# Shaping a nanobody against an HMA2 domain

The target is an HMA2 domain-containing protein from Anaerobiospirillum: MSLLKSLIPAKTKANYIVSQVEVASLIPGRLRVICKALKTDADLRRQVEEQLQSVGAISSYKINDITGSVLIHYETEKVSKDKFLTELLLLAHEKLHKARA

The starting binder is a 122-residue nanobody: QVQLVESGGGSVQAGGSLRLSCAASGSTGSIVPTGWYRQAPGKQRELVAAISSSSSTNYADFVKGRFTISRDNAKNTVYLQMNSLKPEDTAVYYCKAFVEPKRSSSSVEAYWGQGTQVTVSS

Computed backbone of the complex, before any changes:
């Protein structure tokens, strides 16, 4: 029985995820990241989908196995109610702007 | 075309039990019901319980062991067993599902049911 998912702090989980991806774009309501491991790792794809599906503010997503692209649409007014998504978006924003600075 | 049909709502006295069901139908894609949310008048919709494809569960703090989420994969149905109900549990309960498209290049989209009313009287 795996219960560890609920024990991992949202900030720690978000930090790990952002460290594993390139942030391709971020605008209000839409995040695109590139994770090349998704091209070859079916178990990782399953884990990513489970994580995305657990987030109430996410309205749709698309995973491209050929390129490793993950496109995420979310409801901006609901972000503050989800600690994981809040941290993920903050870290993604920082990473994107750091890459441009 | 995807429909999520909630059932099992109704009125019950405090301390009573209800079992909600959410069945997905009408879709040509794969459907994964993932959880239950509720919305009381004048409040924002909030998570009650979620269940992953591996049957890992996650509950809101206010549940405190009173509710149990489960899934029947053969029926594409998710259940919420609600015990020890309190007047504070009065709300419209919604289920959420993600529908995988037949084409892998299309987005996986979230769908919500129409809601089922739960009323708990003191």
């Amino acid at each position: 029985m795996s219960l560890l998912k609920s024990l991992i702090p949202a900030k720690t989980k978000a930090n790990y995820i952002v460290s594993q991806v390139e942030v391709a774009s971020l605008i209000p309501g839409r995040l695109r990241v590139i994770c090349k491991a998704l091209k070859t790792d079916a178990d990782l794809r399953r884990q990513v989908e489970e994580q995305l599906q657990s987030v109430g503010a996410i309205s749709s997503y698309k995973i491209n196995d050929i390129t490793g692209s993950v496109l995420i649409h979310y409801e901006t007014e609901k972000v503050s109610k989800d600690k994981f998504l809040t941290e993920l978006l903050l870290l993604a924003h920082e990473k994107l702007h750091k890459a441009r600075a | 075309q995807v429909q999520l049909v909630e059932s099992g709502g109704g009125s019950v006295q405090a301390g009573g039990s209800l079992r909600l069901s959410c069945a997905a139908s009408g879709s040509t894609g794969s459907i994964v019901p993932t959880g239950w949310y509720r919305q009381a008048p004048g409040k924002q919709r909030e998570l009650v319980a979620a269940i992953s494809s591996s049957s890992s569960t996650n509950y809101a703090d206010f549940v405190k062991g009173r509710f149990t989420i489960s899934r029947d994969n053969a029926k594409n149905t998710v259940y919420l067993q609600m015990n020890s109900l309190k007047p504070e549990d009065t709300a419209v309960y919604y289920c959420k599902a993600f529908v995988e498209p037949k084409r892998s290049s299309s987005s996986v989209e979230a769908y919500w049911g129409q809601g089922t009313q739960v009323t708990v009287s003191s």

The site spans the target's helical E49, E50, Q53 and S54, a loop containing V55, G56 and I58, and a strand running from S59 to K62, with H73 and K81 nearby. At the start, the binder's CDR3 loop pairs with that strand through the backbone, while its K96 hydrogen-bonds to the target's loop.

Every structure and binding effect here is predicted, and none is measured. Numbering is sequential along each chain rather than by an antibody scheme. All substitutions are in the binder, and each step modifies the incumbent, the best design so far.

## Step 1

Problem: F98→L and S104→F alter CDR3. F98 packs against target Q53 and Y61, while S104 grazes target I63. Which is predicted to bind more tightly, the variant or the incumbent?

Solution: The incumbent, by far. The variant finds no reliable pose. Leucine may fill the aromatic ring's space poorly, but the added bulk at 104 could also be responsible.

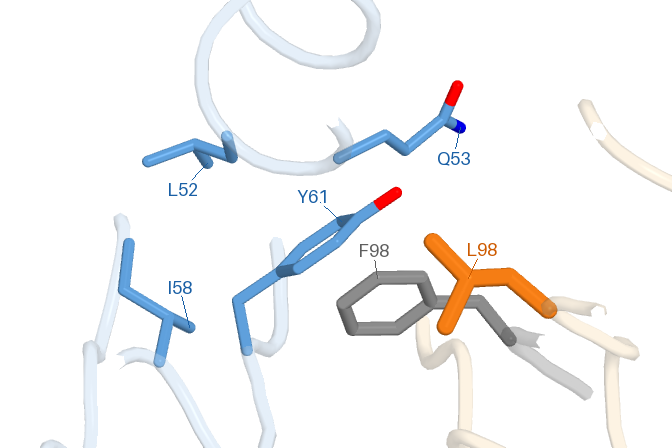
F98→L is shown near target L52, Q53, I58 and Y61, with the old side chain gray, the new one orange and the target's residues blue. In every panel, a dashed line is a polar contact in that particular model; the text counts only contacts that most of the models share.

## Step 2

Problem: S105→A and S106→Y change neighboring CDR3 serines. S105 makes a backbone hydrogen bond to target K62, which S106 only brushes. Would one anticipate a drop in predicted binding?

Solution: Yes, predicted binding is much weaker, and the placement becomes uncertain. Alanine can still make backbone bonds, so crowding by tyrosine or a changed loop shape seems more plausible.

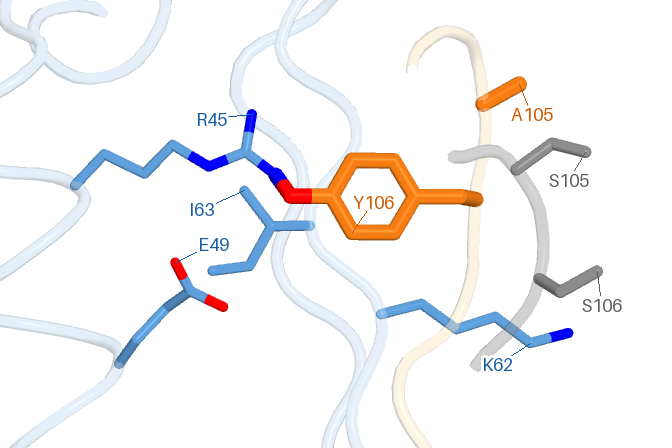
S105→A and S106→Y appear with target R45, E49, K62 and I63.

## Step 3

Problem: N58→D in CDR2 joins S106→G and E109→I in CDR3. N58 has no steady contact, S106 brushes target K62, and E109 grazes target S59 and S60. Keep or toss, on predicted binding?

Solution: Keep; predicted binding improves, and all three carry forward. The new contacts are faint: D58 with target S6, G106 with target Y61 and K62, and I109 with target S59 and S60. Binder E100 no longer sits close to the like-charged target E49, which may help. Glycine's flexibility and isoleucine's preference for strands could also contribute, but no substitution is isolated.

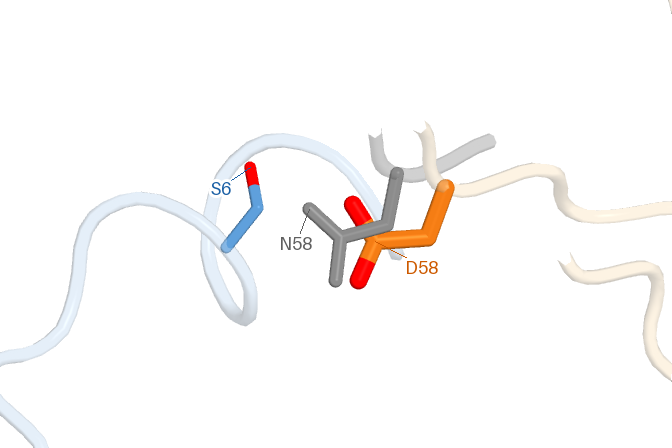
N58→D is shown beside target S6.

## Step 4

Problem: S53→L replaces a CDR2 residue that lightly touches target R46 and E50. G106→N replaces one that skims target Y61 and K62. Is the pair predicted to hurt or help binding?

Solution: It hurts badly in the prediction, leaving no dependable pose. Both positions gain bulk, and either may lack room for it.

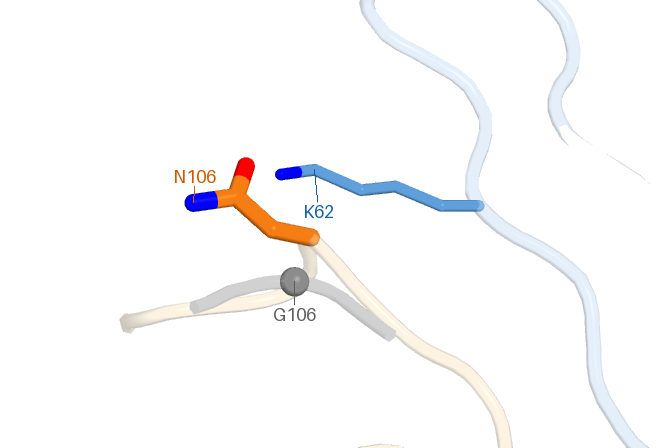
G106→N is shown beside target K62.

## Step 5

Problem: S53→K comes with A110→D. S53 lies at the fringe of target R46 and E50, while A110 packs on target S59 and pairs with its backbone. Will the binder be expected to engage more strongly?

Solution: No, far less strongly, and the model cannot place it with confidence. Aspartate may disrupt the close strand pairing, or lysine may fit poorly near target R46.

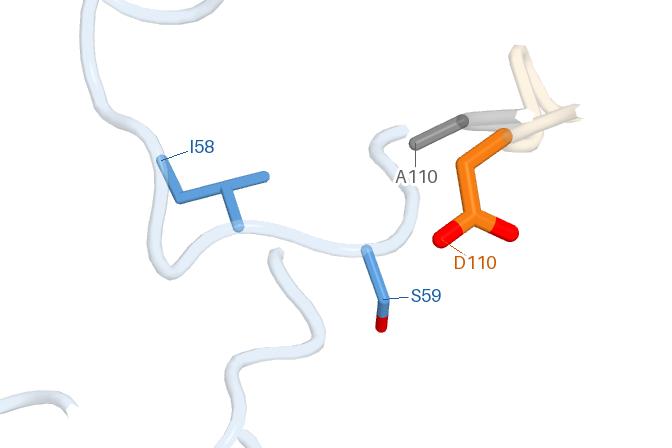
A110→D appears with target I58 and S59.

## Step 6

Problem: K96→M, F98→L and V108→M all fall in CDR3. K96 hydrogen-bonds to the backbone of target G56 and I58, and F98 packs on target Q53, I58 and Y61. V108 packs on target Y61 and pairs with its backbone. Does the variant or the incumbent have the tighter predicted binding?

Solution: The incumbent, by a wide margin. No convincing pose emerges. Methionine cannot donate lysine's hydrogen bonds, but with three contacts altered together, the blame cannot be assigned.

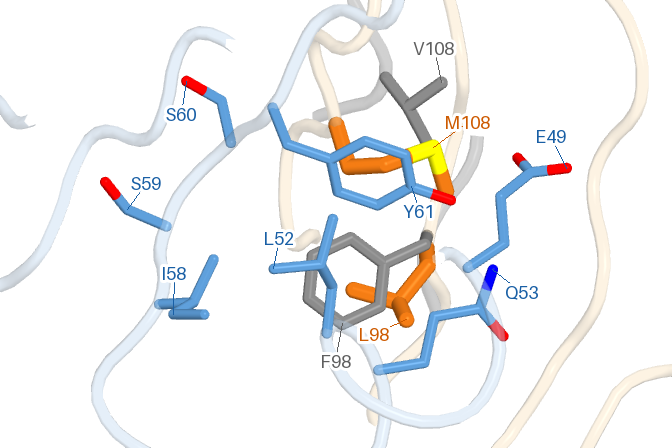
F98→L and V108→M are laid onto the earlier design's pose, near target Q53, I58, S60 and Y61.

## Step 7

Problem: S56→Y in CDR2 accompanies F98→L and G106→Y. S56 grazes target S2, F98 rests on target Q53, I58 and Y61, and G106 skims target Y61 and K62. Is the variant predicted to bind less well than the incumbent?

Solution: Yes, it is predicted to bind far less well, with no settled pose. Leucine at 98 and tyrosine at 106 have both appeared in earlier losses, so this says little about position 56.

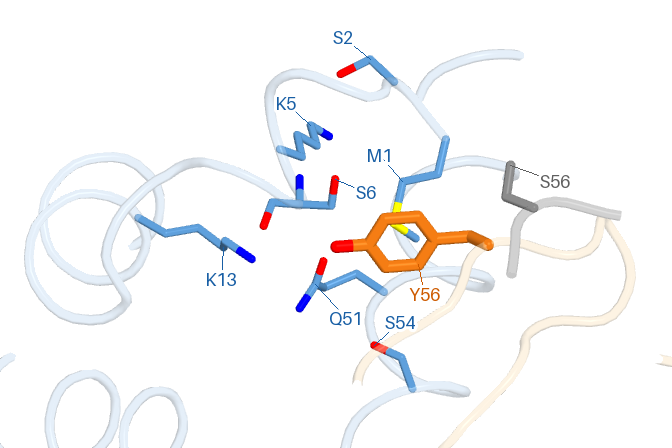
S56→Y is shown near target M1, S2, K5 and S6.

## Step 8

Problem: F98→Y adds a hydroxyl to the ring lying on target Q53, I58 and Y61. I109→K changes a residue in slight contact with target S59 and S60. Keep or toss, going by the model?

Solution: Toss; predicted binding worsens sharply and the pose becomes unreliable. The hydroxyl may crowd the interface, or lysine may unsettle the binder's pairing strand.

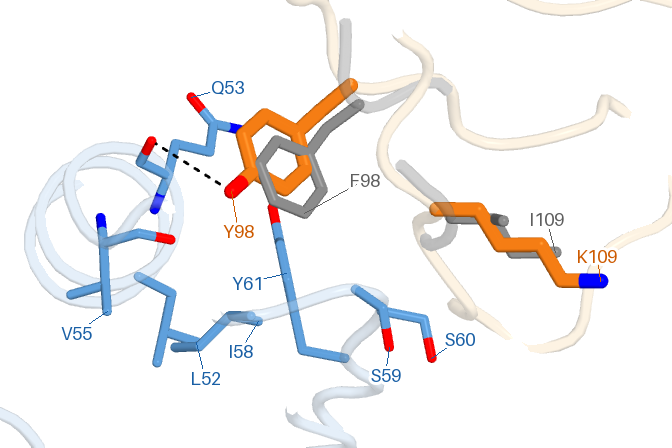
F98→Y and I109→K appear with target Q53, I58, S59, S60 and Y61.

## Step 9

Problem: S54→Y in CDR2 is paired with F98→Y. Binder S54 just reaches target E50, while F98 packs on target Q53, I58 and Y61. Does this hurt or help predicted binding?

Solution: Neither, and the incumbent stays. The pose shifts: Y54 packs on target R46 and E49 and hydrogen-bonds to the latter, binder S53 bonds to target Q53, and binder D58 packs on target K5. However, Y98 loses its packing on target I58, and binder K96 loses its bonds to target G56 and I58. The gains and losses plausibly cancel. Tyrosine at 98 is thus tolerable here, which casts suspicion on I109→K in step 8, unless Y54 is compensating.

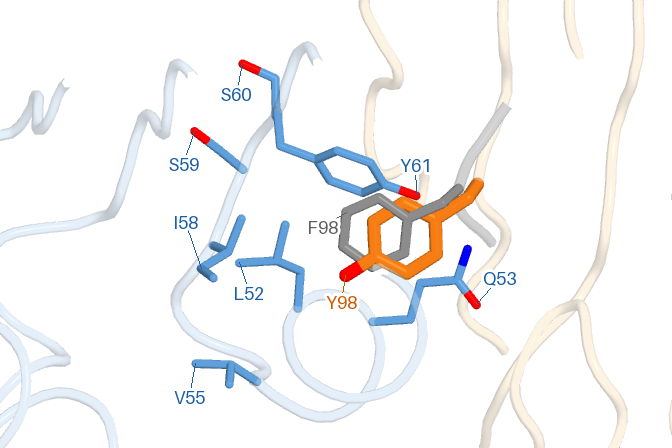
F98→Y is shown among target L52, Q53, V55, I58 and Y61.

## Step 10

Problem: P33→Y changes a CDR1 residue with no steady contact. S107→E changes a CDR3 residue that brushes target Y61 and K62. Will the modelled binder engage more strongly?

Solution: Yes, more strongly, and both substitutions carry forward. Y33 packs on target Q53, while E107 packs on target S60 and K62 and hydrogen-bonds to target H73. Both longer side chains appear to reach surface that was underused, and the acid suits a site beside lysine and histidine. Their separate shares are unknown.

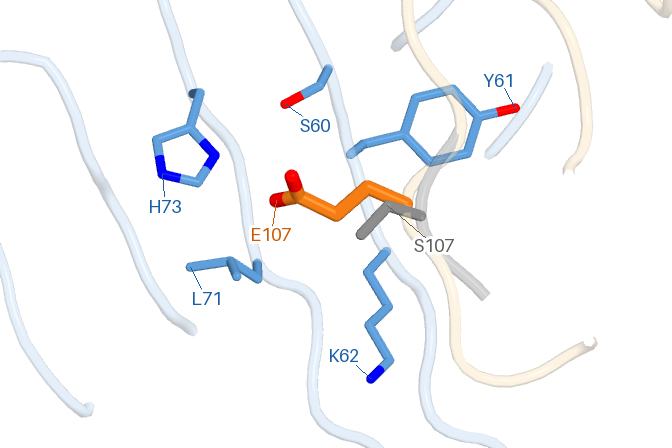
S107→E appears with target S60, Y61, K62, L71 and H73.

## Step 11

Problem: V32→Q, D58→N and G106→T each replace a light contact: V32 with target Q53 and Y61, D58 with target L3 and L4, and G106 with target K62. Which is expected to bind more tightly, variant or incumbent?

Solution: The incumbent, by far; the variant has no trustworthy placement. Such faint contacts do not explain the loss, although every variant with something larger than serine at 106 has fared badly.

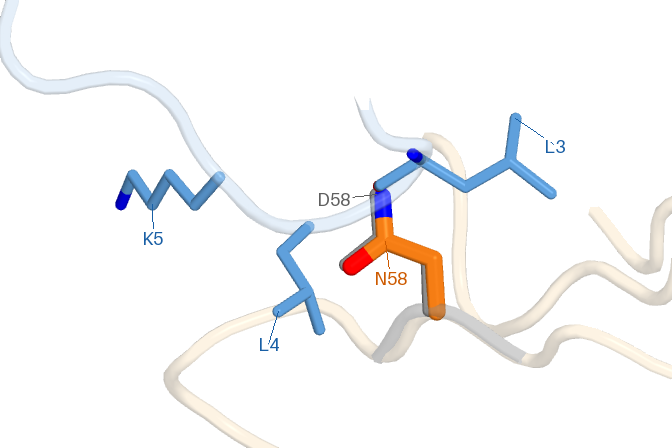
D58→N is laid onto the earlier design's pose, near target L3, L4 and K5.

## Step 12

Problem: F98→L comes with V108→P. F98 packs on target Q53, I58 and Y61, and V108 both packs on target Y61 and bonds to its backbone. Would one anticipate poorer predicted binding?

Solution: Yes, predicted binding is much poorer, without a credible pose. Proline lacks a backbone NH and probably disrupts strand pairing, though leucine at 98 is again a suspect.

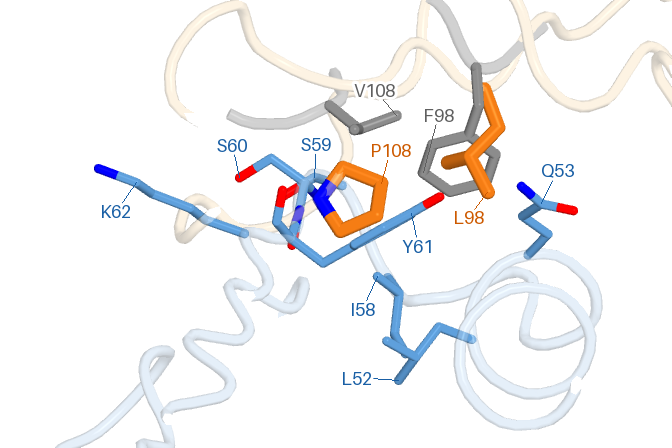
F98→L and V108→P are laid onto the earlier design's pose, near target Q53, I58, S60 and Y61.

## Step 13

Problem: S52→N changes a CDR2 residue that grazes target L3. E100→R reverses the charge of a CDR3 residue now without steady contact. Keep or toss, for expected binding?

Solution: Keep; expected binding improves, and both join the incumbent. N52 hydrogen-bonds to target E50, and R100 forms a salt bridge with target E49. Binder E107 also trades packing on target K62 for target Y61. The acidic helix likely welcomes a hydrogen-bond donor and a positive charge, though neither is tested alone.

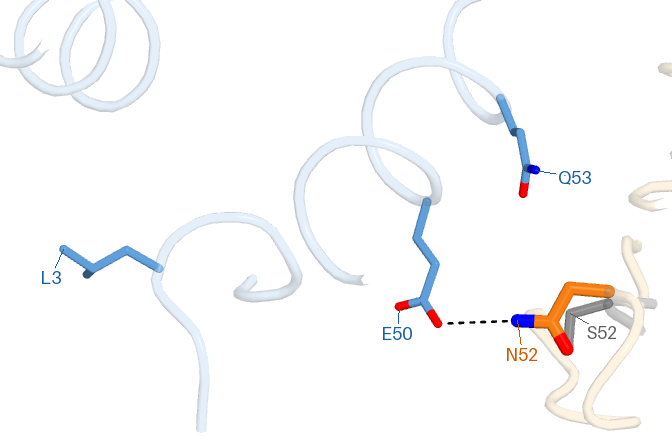
S52→N is shown with target L3, E50 and Q53.

## Step 14

Problem: T28→D and V32→E in CDR1 accompany F98→M. T28 has no steady contact, V32 skims target E49, Q53 and Y61, and F98 packs on target Q53, I58 and Y61. Is the set predicted to hurt or help binding?

Solution: It hurts predicted binding. D28 makes no steady contact, E32 only grazes target Q53, and M98 keeps target Q53 and Y61 but loses I58. Binder Y33 gains packing on target S54, yet K96 loses its bonds to target G56 and I58, and E107 leaves target Y61. Methionine may fill the site less well, or E32 may be unwelcome near target E49.

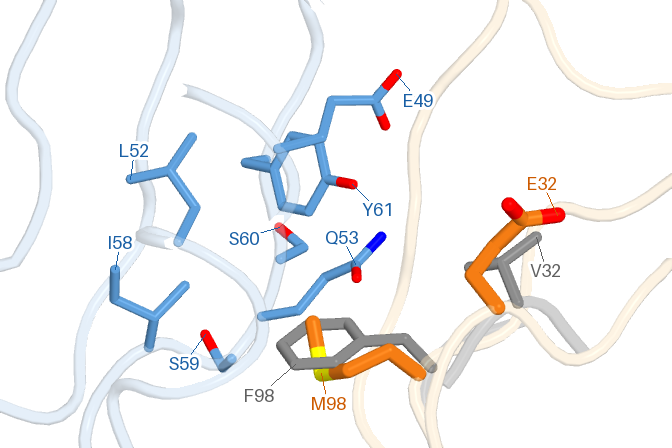
F98→M and V32→E appear with target E49, Q53, I58 and Y61.

## Step 15

Problem: S54→R changes a binder residue currently without steady contact. A110→G trims the residue that packs on target S59 and pairs with its backbone. Will the binder be predicted to engage more strongly?

Solution: No, about as strongly, so the incumbent remains. R54 packs on target R46 but brings like charges together. G110 keeps the backbone bond while losing the packing, and binder K96 loses its bond to target V55. At 110, the backbone may matter more than the methyl group.

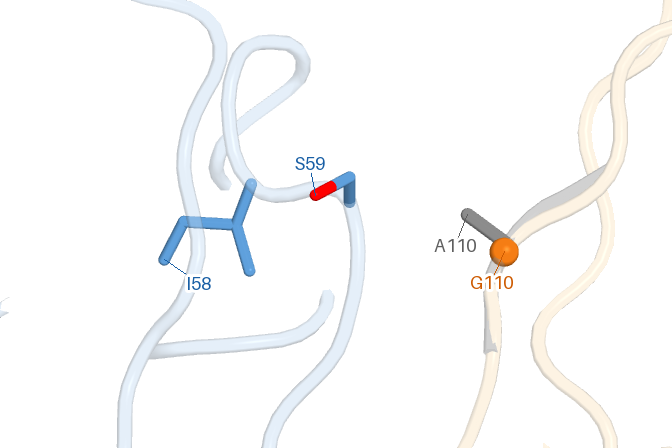
A110→G is shown beside target I58 and S59.

## Step 16

Problem: V32→E and F98→M now come with T28 unchanged. V32 lightly touches target E49, Q53 and Y61, while F98 rests on target Q53, I58 and Y61. Does the model favor the variant or the incumbent for binding?

Solution: The incumbent. Again E32 only grazes target Q53, M98 misses target I58, and binder Y33 gains target S54. Binder E107 loses both its packing on target Y61 and its bond to target H73. The pair therefore lowers predicted binding without T28→D, although its two members remain unseparated.

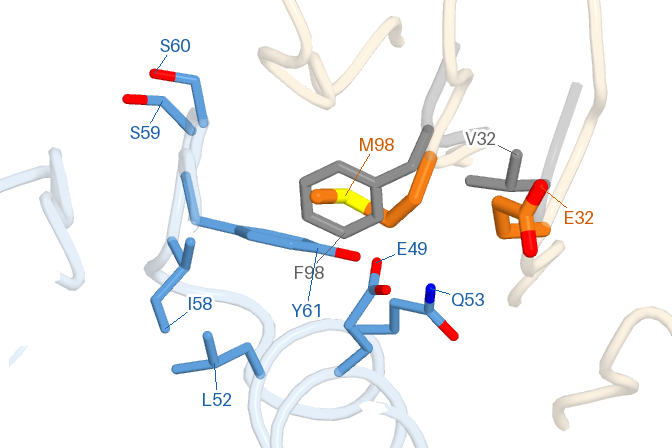
F98→M and V32→E are shown near target E49, L52, Q53, I58 and Y61.

## What this target wants

The best design comes from step 13 and carries P33→Y, S52→N, N58→D, E100→R, S106→G, S107→E and E109→I. It has a confidently modelled interface and far better predicted binding than the start.

Its sequence is: QVQLVESGGGSVQAGGSLRLSCAASGSTGSIVYTGWYRQAPGKQRELVAAINSSSSTDYADFVKGRFTISRDNAKNTVYLQMNSLKPEDTAVYYCKAFVRPKRSSGEVIAYWGQGTQVTVSS

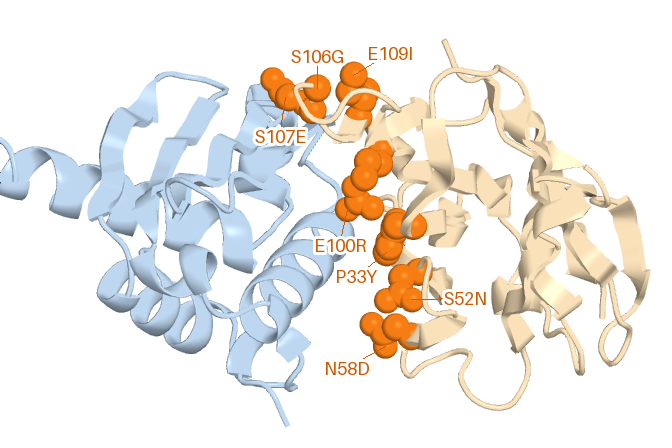
The whole final complex shows the target in pale blue and the binder in pale orange, with side chains that differ from the start as orange spheres.

The predictions favor a CDR3 that pairs with the target's strand, with binder V108 opposite Y61, a small residue at 110 opposite S59, and S105 bonding to K62. They favor keeping binder K96 to donate hydrogen bonds to the target's loop, and an aromatic ring, preferably phenylalanine, at 98 against target Q53, I58 and Y61.

Around that core, they favor binder Y33 on target Q53, an acid at 107 reaching target S60 and H73, a donor at 52 for target E50, and a positive charge at 100 for target E49.

They disfavor variants with leucine or methionine at 98, bulk at 53 or 106, proline at 108, lysine at 109, aspartate at 110 or glutamate at 32. Each of these is tested only alongside other substitutions, so the individual warnings remain inferences.